# Refining a minibinder against a GmrSD domain protein

The target is a GmrSD restriction endonucleases N-terminal domain-containing protein from a termite gut metagenome, and the sequence here may be just one domain of it.

Target sequence: MKTFNITAIKPNLPFKIAHQNVTFPSVRMFLSSEYNYQIDYDIYLETYGINLQRDFVWSEFQKQQFVLSILKGINIPQVAAVIYSPDDKTDVYMIVDGKQRFSALFDFVANKFPISCENELFYFDELPTDVKNFLLRFEFQGQAAYSYPDKKISDAGLIQWFRLLNFAGTEQEKEHIELLKSKLQ

Starting design: SEEEDEENREYAELVASFFARHFKRLYGAERVQFSASFDIEELILTIRVRVGDGPVQIYNIEIN

This is the structural model for those sequences.
């Protein structure tokens, strides 16, 4: 008789993860000079001399559709980050998954592209105040691994987590994942 | 194991403290009522936050 062992399926990472419902700082918090929040979109892996994330970016249309999804109130896919806190005042959000979603929202709030409503185009600063505030209060949710100077997450661990999160990714992502895998041996 | 349970409790406390810090920075420490509980059997951290006179917000976070 075969026995299904769910524990054997669980990820075997060298660090713990808060797997869901971790709330990330709002766009307003990331943009405020009052807080020491930082975003690391690429995560340079010193051990291997390569970024964890590729430079691939969404098209303007994909970015527009994502911003519209937030306004529609549609479920936004979870993101994943290492939250590195070098001191009590600084949190660095190292994006392991969700780089394009973060950048699309931040680019829109920075007036880098418009969205369409009833066949007219609107930049962020042309939106009604309540809509602007809704976007500024938006908080991504997802998974987090917490680290600090005494308990850093290794470059190899980052690759292992990235591979798990991107197993069914695009062909370009799969090629980058194979490059990262070759660095692990 | 008992060692693994202790590691999970310590990690849950770390996560809860980061949440508390997040909300206190966002809304002001004097306006935030914060509590957390951890179910060691289910590995679920439950965070309850109230901002000012607003409703209690509940976050359930799986740790593993």
């Amino acid at each position: 008789m075969k026995t299904f062992n769910i524990t054997a399926i669980k990820p075997n990472l060298p660090f713990k993860i808060a797997h869901q419902n971790v709330t990330f700082p709002s766009v307003r918090m990331f943009l405020s000079s009052e807080y020491n929040y930082q975003i690391d979109y690429d995560i340079y892996l010193e051990t291997y001399g390569i970024n964890l994330q590729r430079d691939f970016v969404w098209s303007e249309f994909q970015k527009q559709q994502f911003v519209l999804s937030i306004l529609k109130g549609i479920n936004i896919p979870q993101v994943a980050a290492v939250i590195y806190s070098p001191d009590d005042k600084t949190d660095v959000y190292m994006i392991v998954d969700g780089k394009q979603r973060f950048s699309a929202l931040f680019d829109f709030v920075a007036n880098k592209f418009p969205i369409s409503c009833e066949n007219e185009l609107f930049y962020f600063d042309e939106l009604p105040t309540d809509v602007k505030n809704f976007l500024l209060r938006f908080e991504f949710q997802g998974q987090a691994a917490y680290s600090y100077p005494d308990k850093k997450i290794s470059d190899a661990g980052l690759i292992q987590w990235f591979r798990l999160l991107n197993f069914a990714g695009t062909e370009q992502e799969k090629e980058h994942i194979e490059l990262l895998k070759s660095k692990l041996q | 194991s008992e060692e693994e349970d202790e590691e999970n409790r310590e990690y849950a406390e770390l996560v809860a403290s980061f949440f508390a810090r997040h909300f206190k920075r966002l809304y002001g420490a004097e306006r935030v009522q914060f509590s957390a509980s951890f179910d060691i059997e289910e590995l679920i951290l439950t965070i309850r936050v109230r901002v000012g006179d607003g409703p209690v917000q509940i976050y359930n976070i799986e740790i593993n």

The starting minibinder has 64 residues and no reliably predicted position on the target. All structures and binding outcomes here are computed, and none has been measured. Each mutant makes one change to the best design so far and is compared with it.

## 1. R21L

R21L, placed in the starting design, shifts predicted binding unfavorably. It swaps a long, positive side chain in the binder's first helix for a shorter, hydrophobic one. Neither version docks convincingly, so no contact explains the decline. The binder keeps Arg21.

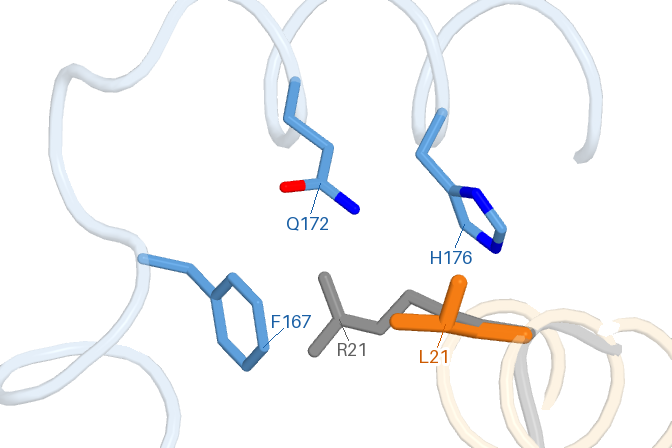
R21L with the old binder laid onto the new pose, showing the old side chain in gray, the new one in orange and target Phe167, Gln172 and His176 in blue. In every panel, a dashed line is a polar contact in that particular model; the text counts only contacts that most of the models share.

## 2. H22F

The H22F mutant's engagement with the target likely fades. Phenylalanine keeps a ring at this position in the binder's first helix but gives up histidine's hydrogen-bonding nitrogens. The placement remains uncertain, leaving the cause open. Binder His22 stays.

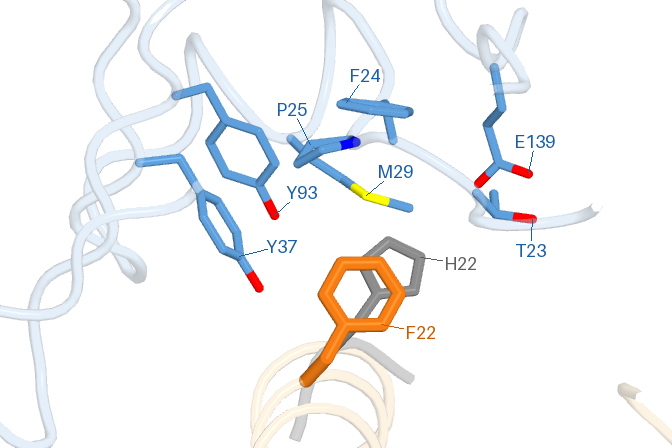
H22F with target Thr23, Pro25, Met29, Tyr37 and Glu139.

## 3. Y11F

If Y11F goes ahead, the starting design is expected to remain the better binder. The change removes only a hydroxyl from a ring earlier in the same helix, but without a dependable pose we cannot say what that group does. Binder Tyr11 is retained.

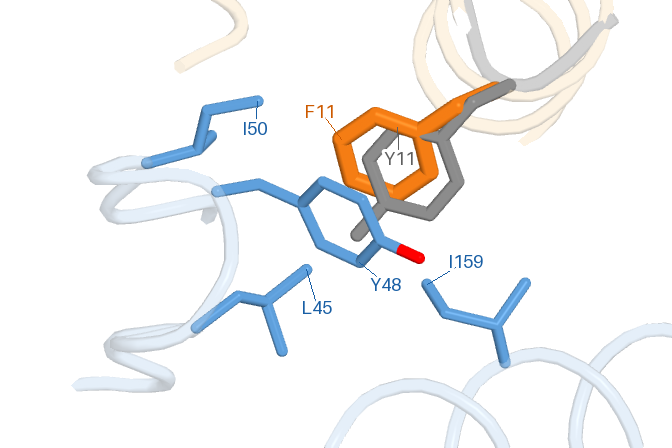
Y11F, with the old binder laid onto the new pose, and target Leu45, Tyr48, Ile50 and Ile159.

## 4. R21H

R21H, introduced into the starting design, lowers predicted binding. Histidine is polar, unlike the leucine tried here earlier, but it is shorter than arginine and mostly uncharged. Again there are no trustworthy contacts to interpret, and the change is dropped.

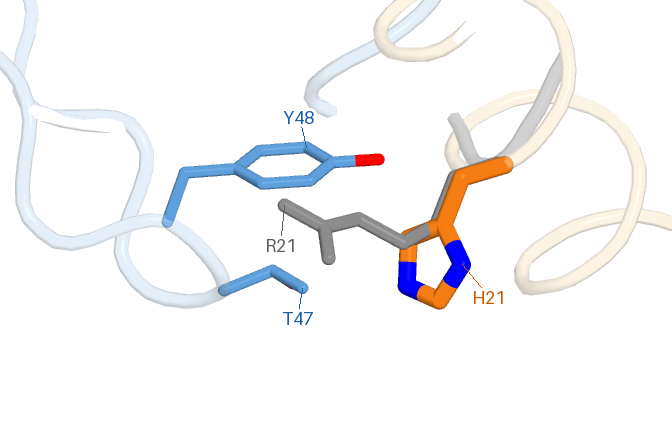
R21H, with the old binder laid onto the new pose, and target Thr47 and Tyr48.

## 5. F18H

The F18H mutant's engagement with the target likely intensifies. The binder now has a credible pose, with its first helix against the target. Binder His18 hydrogen-bonds to target Ser85 and packs against target Tyr146, both on strands.

Histidine offers a flat ring with polar edges, which plausibly suits a site that pairs an aromatic surface with a hydroxyl. Phenylalanine could supply only the packing. This mutant becomes the best design so far.

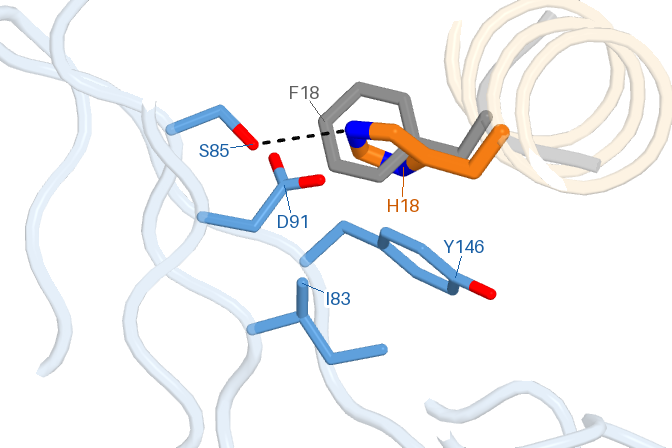
F18H with target Ile83, Ser85, Asp91 and Tyr146.

## 6. L14D

If L14D goes ahead, the best design so far is predicted to be much the better binder. Binder Leu14, one helical turn before His18, rests against target Tyr146 and Tyr148. With aspartate there, the pose is no longer reliable. A short, charged side chain probably covers those rings poorly and is costly to pull out of water. Leucine stays.

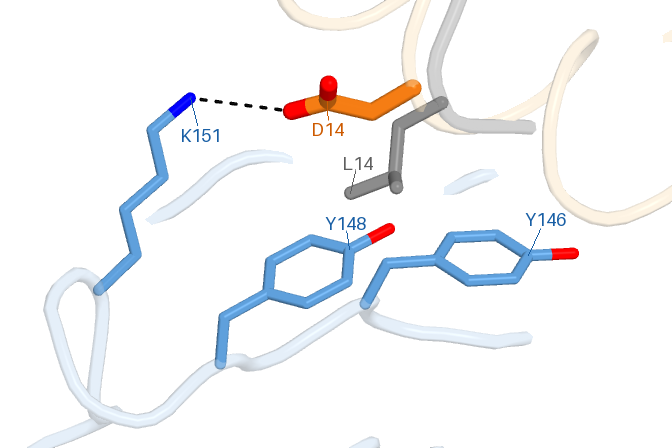
L14D with target Tyr146, Tyr148 and Lys151.

## 7. V15K

V15K, placed in the best design so far, shifts modelled binding sharply for the worse. Binder Val15, also in the first helix, nestles against target Ala18 and Tyr146, whereas the lysine mutant finds no convincing position. This small, nonpolar spot seems ill suited to a long, charged side chain, and the change is discarded.

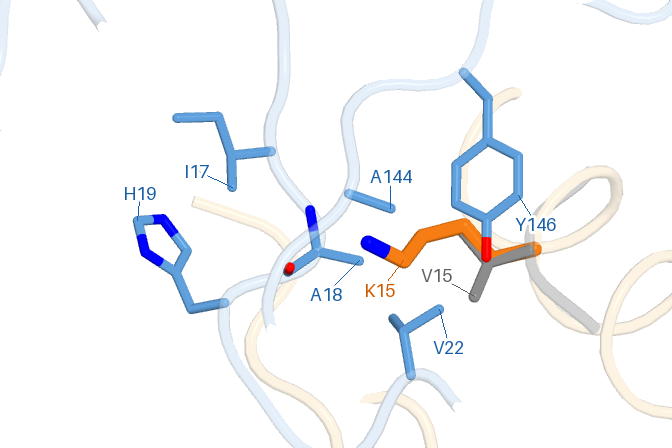
V15K, with the mutant laid onto the earlier design's pose, and target Ala18, Val22, Ala144 and Tyr146.

## 8. R21Q

The R21Q mutant's engagement with the target likely fades a great deal. In the docked design, binder Arg21 hydrogen-bonds to target Ser85 and forms a salt bridge with target Asp91. With glutamine, the pose becomes uncertain.

Glutamine can hydrogen-bond, but it lacks arginine's charge and reach. So do leucine and histidine, although they were tried before there was a dependable pose. A long, positive side chain appears to matter here, and Arg21 is kept.

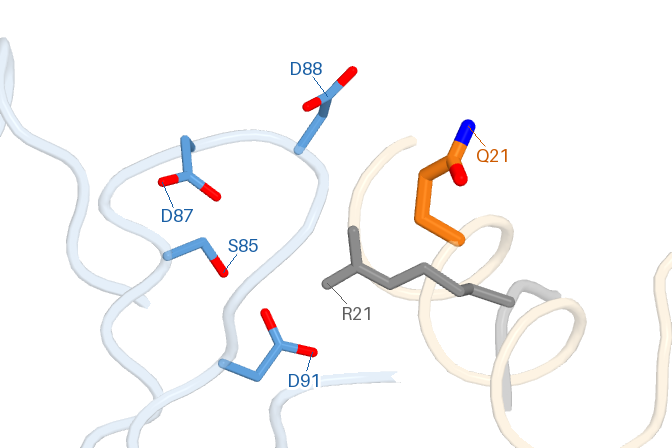
R21Q with target Ser85, Asp87, Asp88 and Asp91.

## 9. R25G

If R25G goes ahead, the best design so far is expected to stay far ahead as a binder. One turn further along the helix, binder Arg25 lies against target Tyr35, hydrogen-bonds to target Tyr37 and the backbone of target Asp88, and pairs with target Asp91.

The glycine mutant has no settled placement. Glycine removes the whole side chain and also tends to destabilize helices, and either effect could contribute. Arg25 remains.

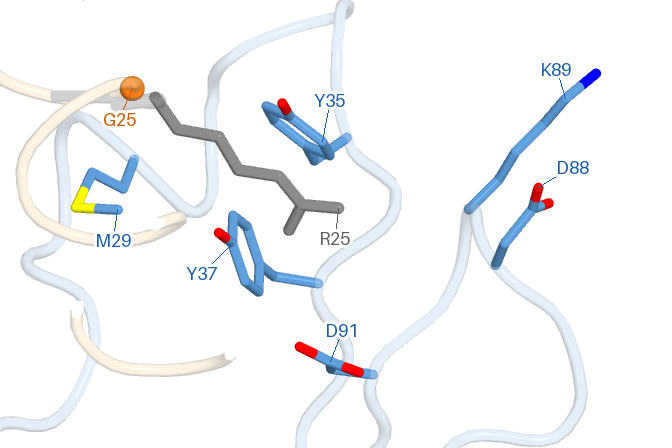
R25G with target Tyr35, Tyr37, Asp88 and Asp91.

## 10. I61A

I61A, made in the best design so far, weakens predicted binding. Binder Ile61 sits on the third strand and packs against Ala18 in a target loop. With alanine, the docking becomes doubtful. A methyl group may be too small to reach the loop or to support the binder's own fold. Isoleucine is retained.

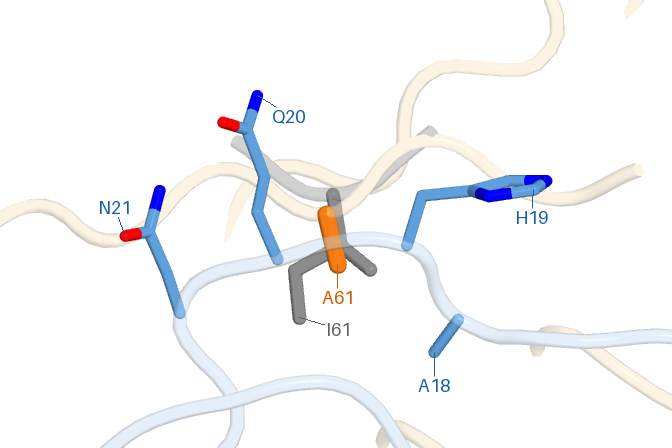
I61A with target Ala18, His19, Gln20 and Asn21.

## 11. L26E

The L26E mutant's engagement with the target likely intensifies greatly. Binder Leu26, in the first helix, touches only target Met29. Glutamate keeps that packing, hydrogen-bonds to the side chain and backbone of target Ser26, and engages target Arg28 through a salt bridge and a backbone hydrogen bond.

Nearby, binder His22 leaves target Met29, hydrogen-bonds to target Thr23 and packs against target Glu139. Binder Tyr27 also gains a hydrogen bond to that glutamate.

The acidic side chain seems to satisfy polar groups that leucine cannot, evidently outweighing its closeness to the like charge of target Glu139. This mutant is the new best design so far.

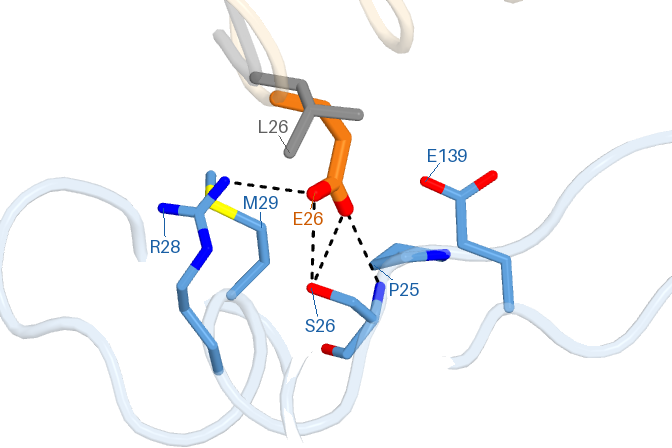
L26E with target Ser26, Arg28, Met29 and Glu139.

## 12. E26W

If E26W goes ahead, the best design so far is predicted to be by far the stronger binder. Tryptophan packs against target Arg28 and Met29 but loses the glutamate's hydrogen bonds and salt bridge. Binder His22 returns to target Met29, giving up target Thr23 and Glu139, and binder Tyr27 loses its hydrogen bond to the latter.

Leucine and tryptophan both trail glutamate, suggesting that this site rewards matched polar chemistry over hydrophobic bulk. Binder Glu26 stays.

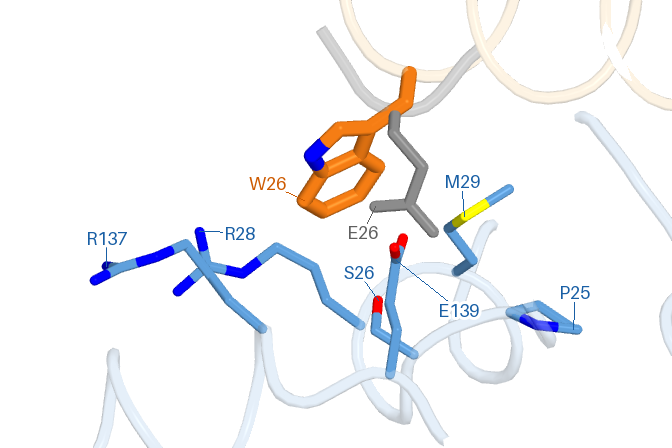
E26W with target Ser26, Arg28, Met29 and Glu139.

## 13. F19Q

F19Q, placed in the best design so far, shifts predicted binding favorably. Binder Phe19, in the first helix, leans on target Val22. Glutamine preserves that contact, packs against target Thr23 and hydrogen-bonds to its backbone. Loops often expose backbone groups, which an amide can satisfy and a phenyl ring cannot.

Other contacts rearrange. Binder His18 gains packing against target Ile83 and a hydrogen bond to target Asp91, and binder Arg21 reaches the backbone of target Asp88. Meanwhile, binder His22 loses its hydrogen bond to target Thr23 and its packing against target Glu139, and binder Arg25 loses its salt bridge. The gain may therefore reflect more than glutamine's own contacts. The change is carried forward.

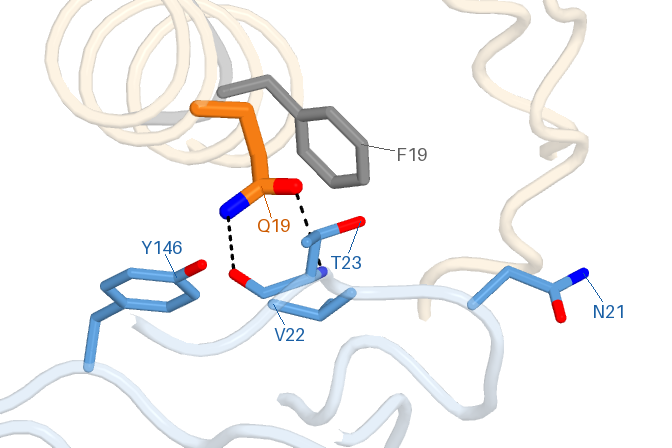
F19Q with target Asn21, Val22, Thr23 and Tyr146.

## 14. F23W

The F23W mutant's engagement with the target likely remains about steady. Binder Phe23, in the first helix, packs against target Thr23, and tryptophan does the same. The larger ring finds no new partner, which may be why it adds nothing. Phenylalanine is kept.

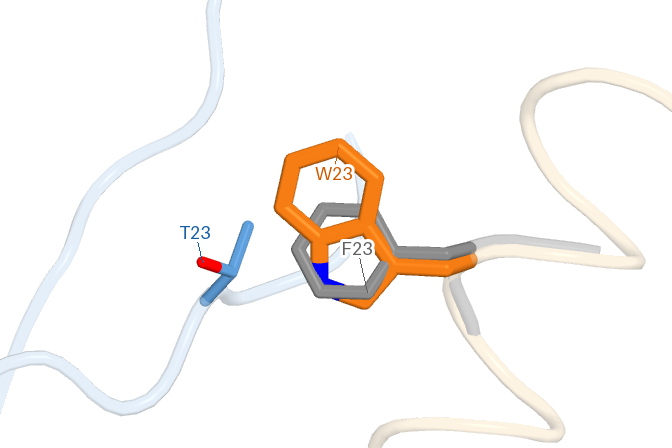
F23W with target Thr23.

## 15. V15F

If V15F goes ahead, the best design so far is expected to remain the better binder. Like binder Val15, phenylalanine touches target Ala18, but it trades target Tyr146 for target Val22. Binder Arg25 regains its salt bridge with target Asp91, while binder Arg21 lets go of the target Asp88 backbone.

Together with V15K, this suggests that the position needs a compact side chain as well as a nonpolar one. Valine stays.

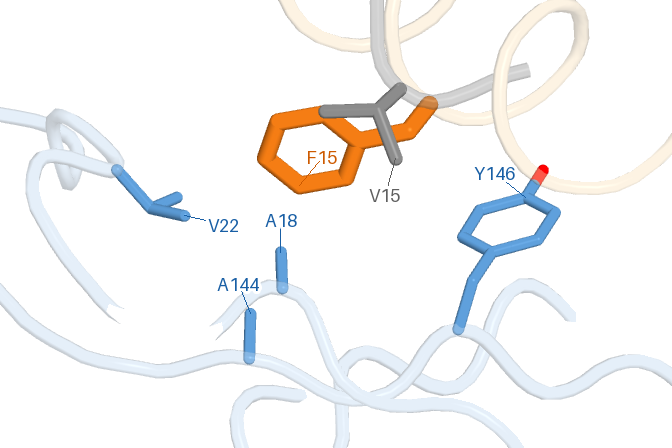
V15F with target Ala18, Val22, Ala144 and Tyr146.

## The resulting design

The best design overall carries F18H, F19Q and L26E. It has a confidently modelled interface and is predicted to bind far better than the starting design.

Final sequence: SEEEDEENREYAELVASHQARHFKREYGAERVQFSASFDIEELILTIRVRVGDGPVQIYNIEIN

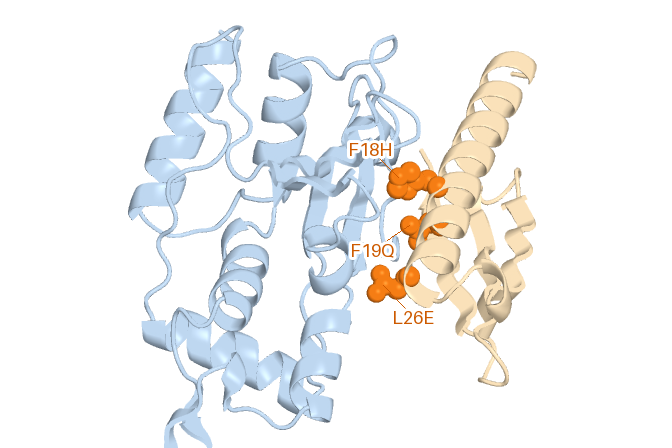
The whole final complex, with the target in pale blue, the binder in pale orange and the side chains that differ from the start as orange spheres.

## What this target wants from a binder

The predictions favor a helix whose chemistry changes along its length. Toward one end, binder Leu14 and the compact Val15 provide nonpolar packing around target Tyr146. In the middle, binder His18 combines ring packing with a hydrogen bond to target Asp91, and binder Gln19 offers an amide to the target Thr23 backbone.

Further along, the models favor arginine at binder positions 21 and 25, the first facing target Asp88 and Asp91 and the second target Tyr35 and Tyr37. Binder position 26 does best with glutamate, beside target Ser26 and Arg28. Binder Tyr11 and His22 also hydrogen-bond to the target, though alternatives were tried only before a reliable pose emerged.

Alongside the helix, binder residues 60 to 64 follow the target loop from Ile17 to Val22, with backbone hydrogen bonds and hydrophobic packing from binder Ile61.

The predictions argue against charge at binder positions 14 and 15, replacing either arginine with a shorter side chain, and trimming Ile61. Larger rings bring no computed benefit: tryptophan is neutral at binder position 23 and much worse at 26, and phenylalanine is worse than valine at 15.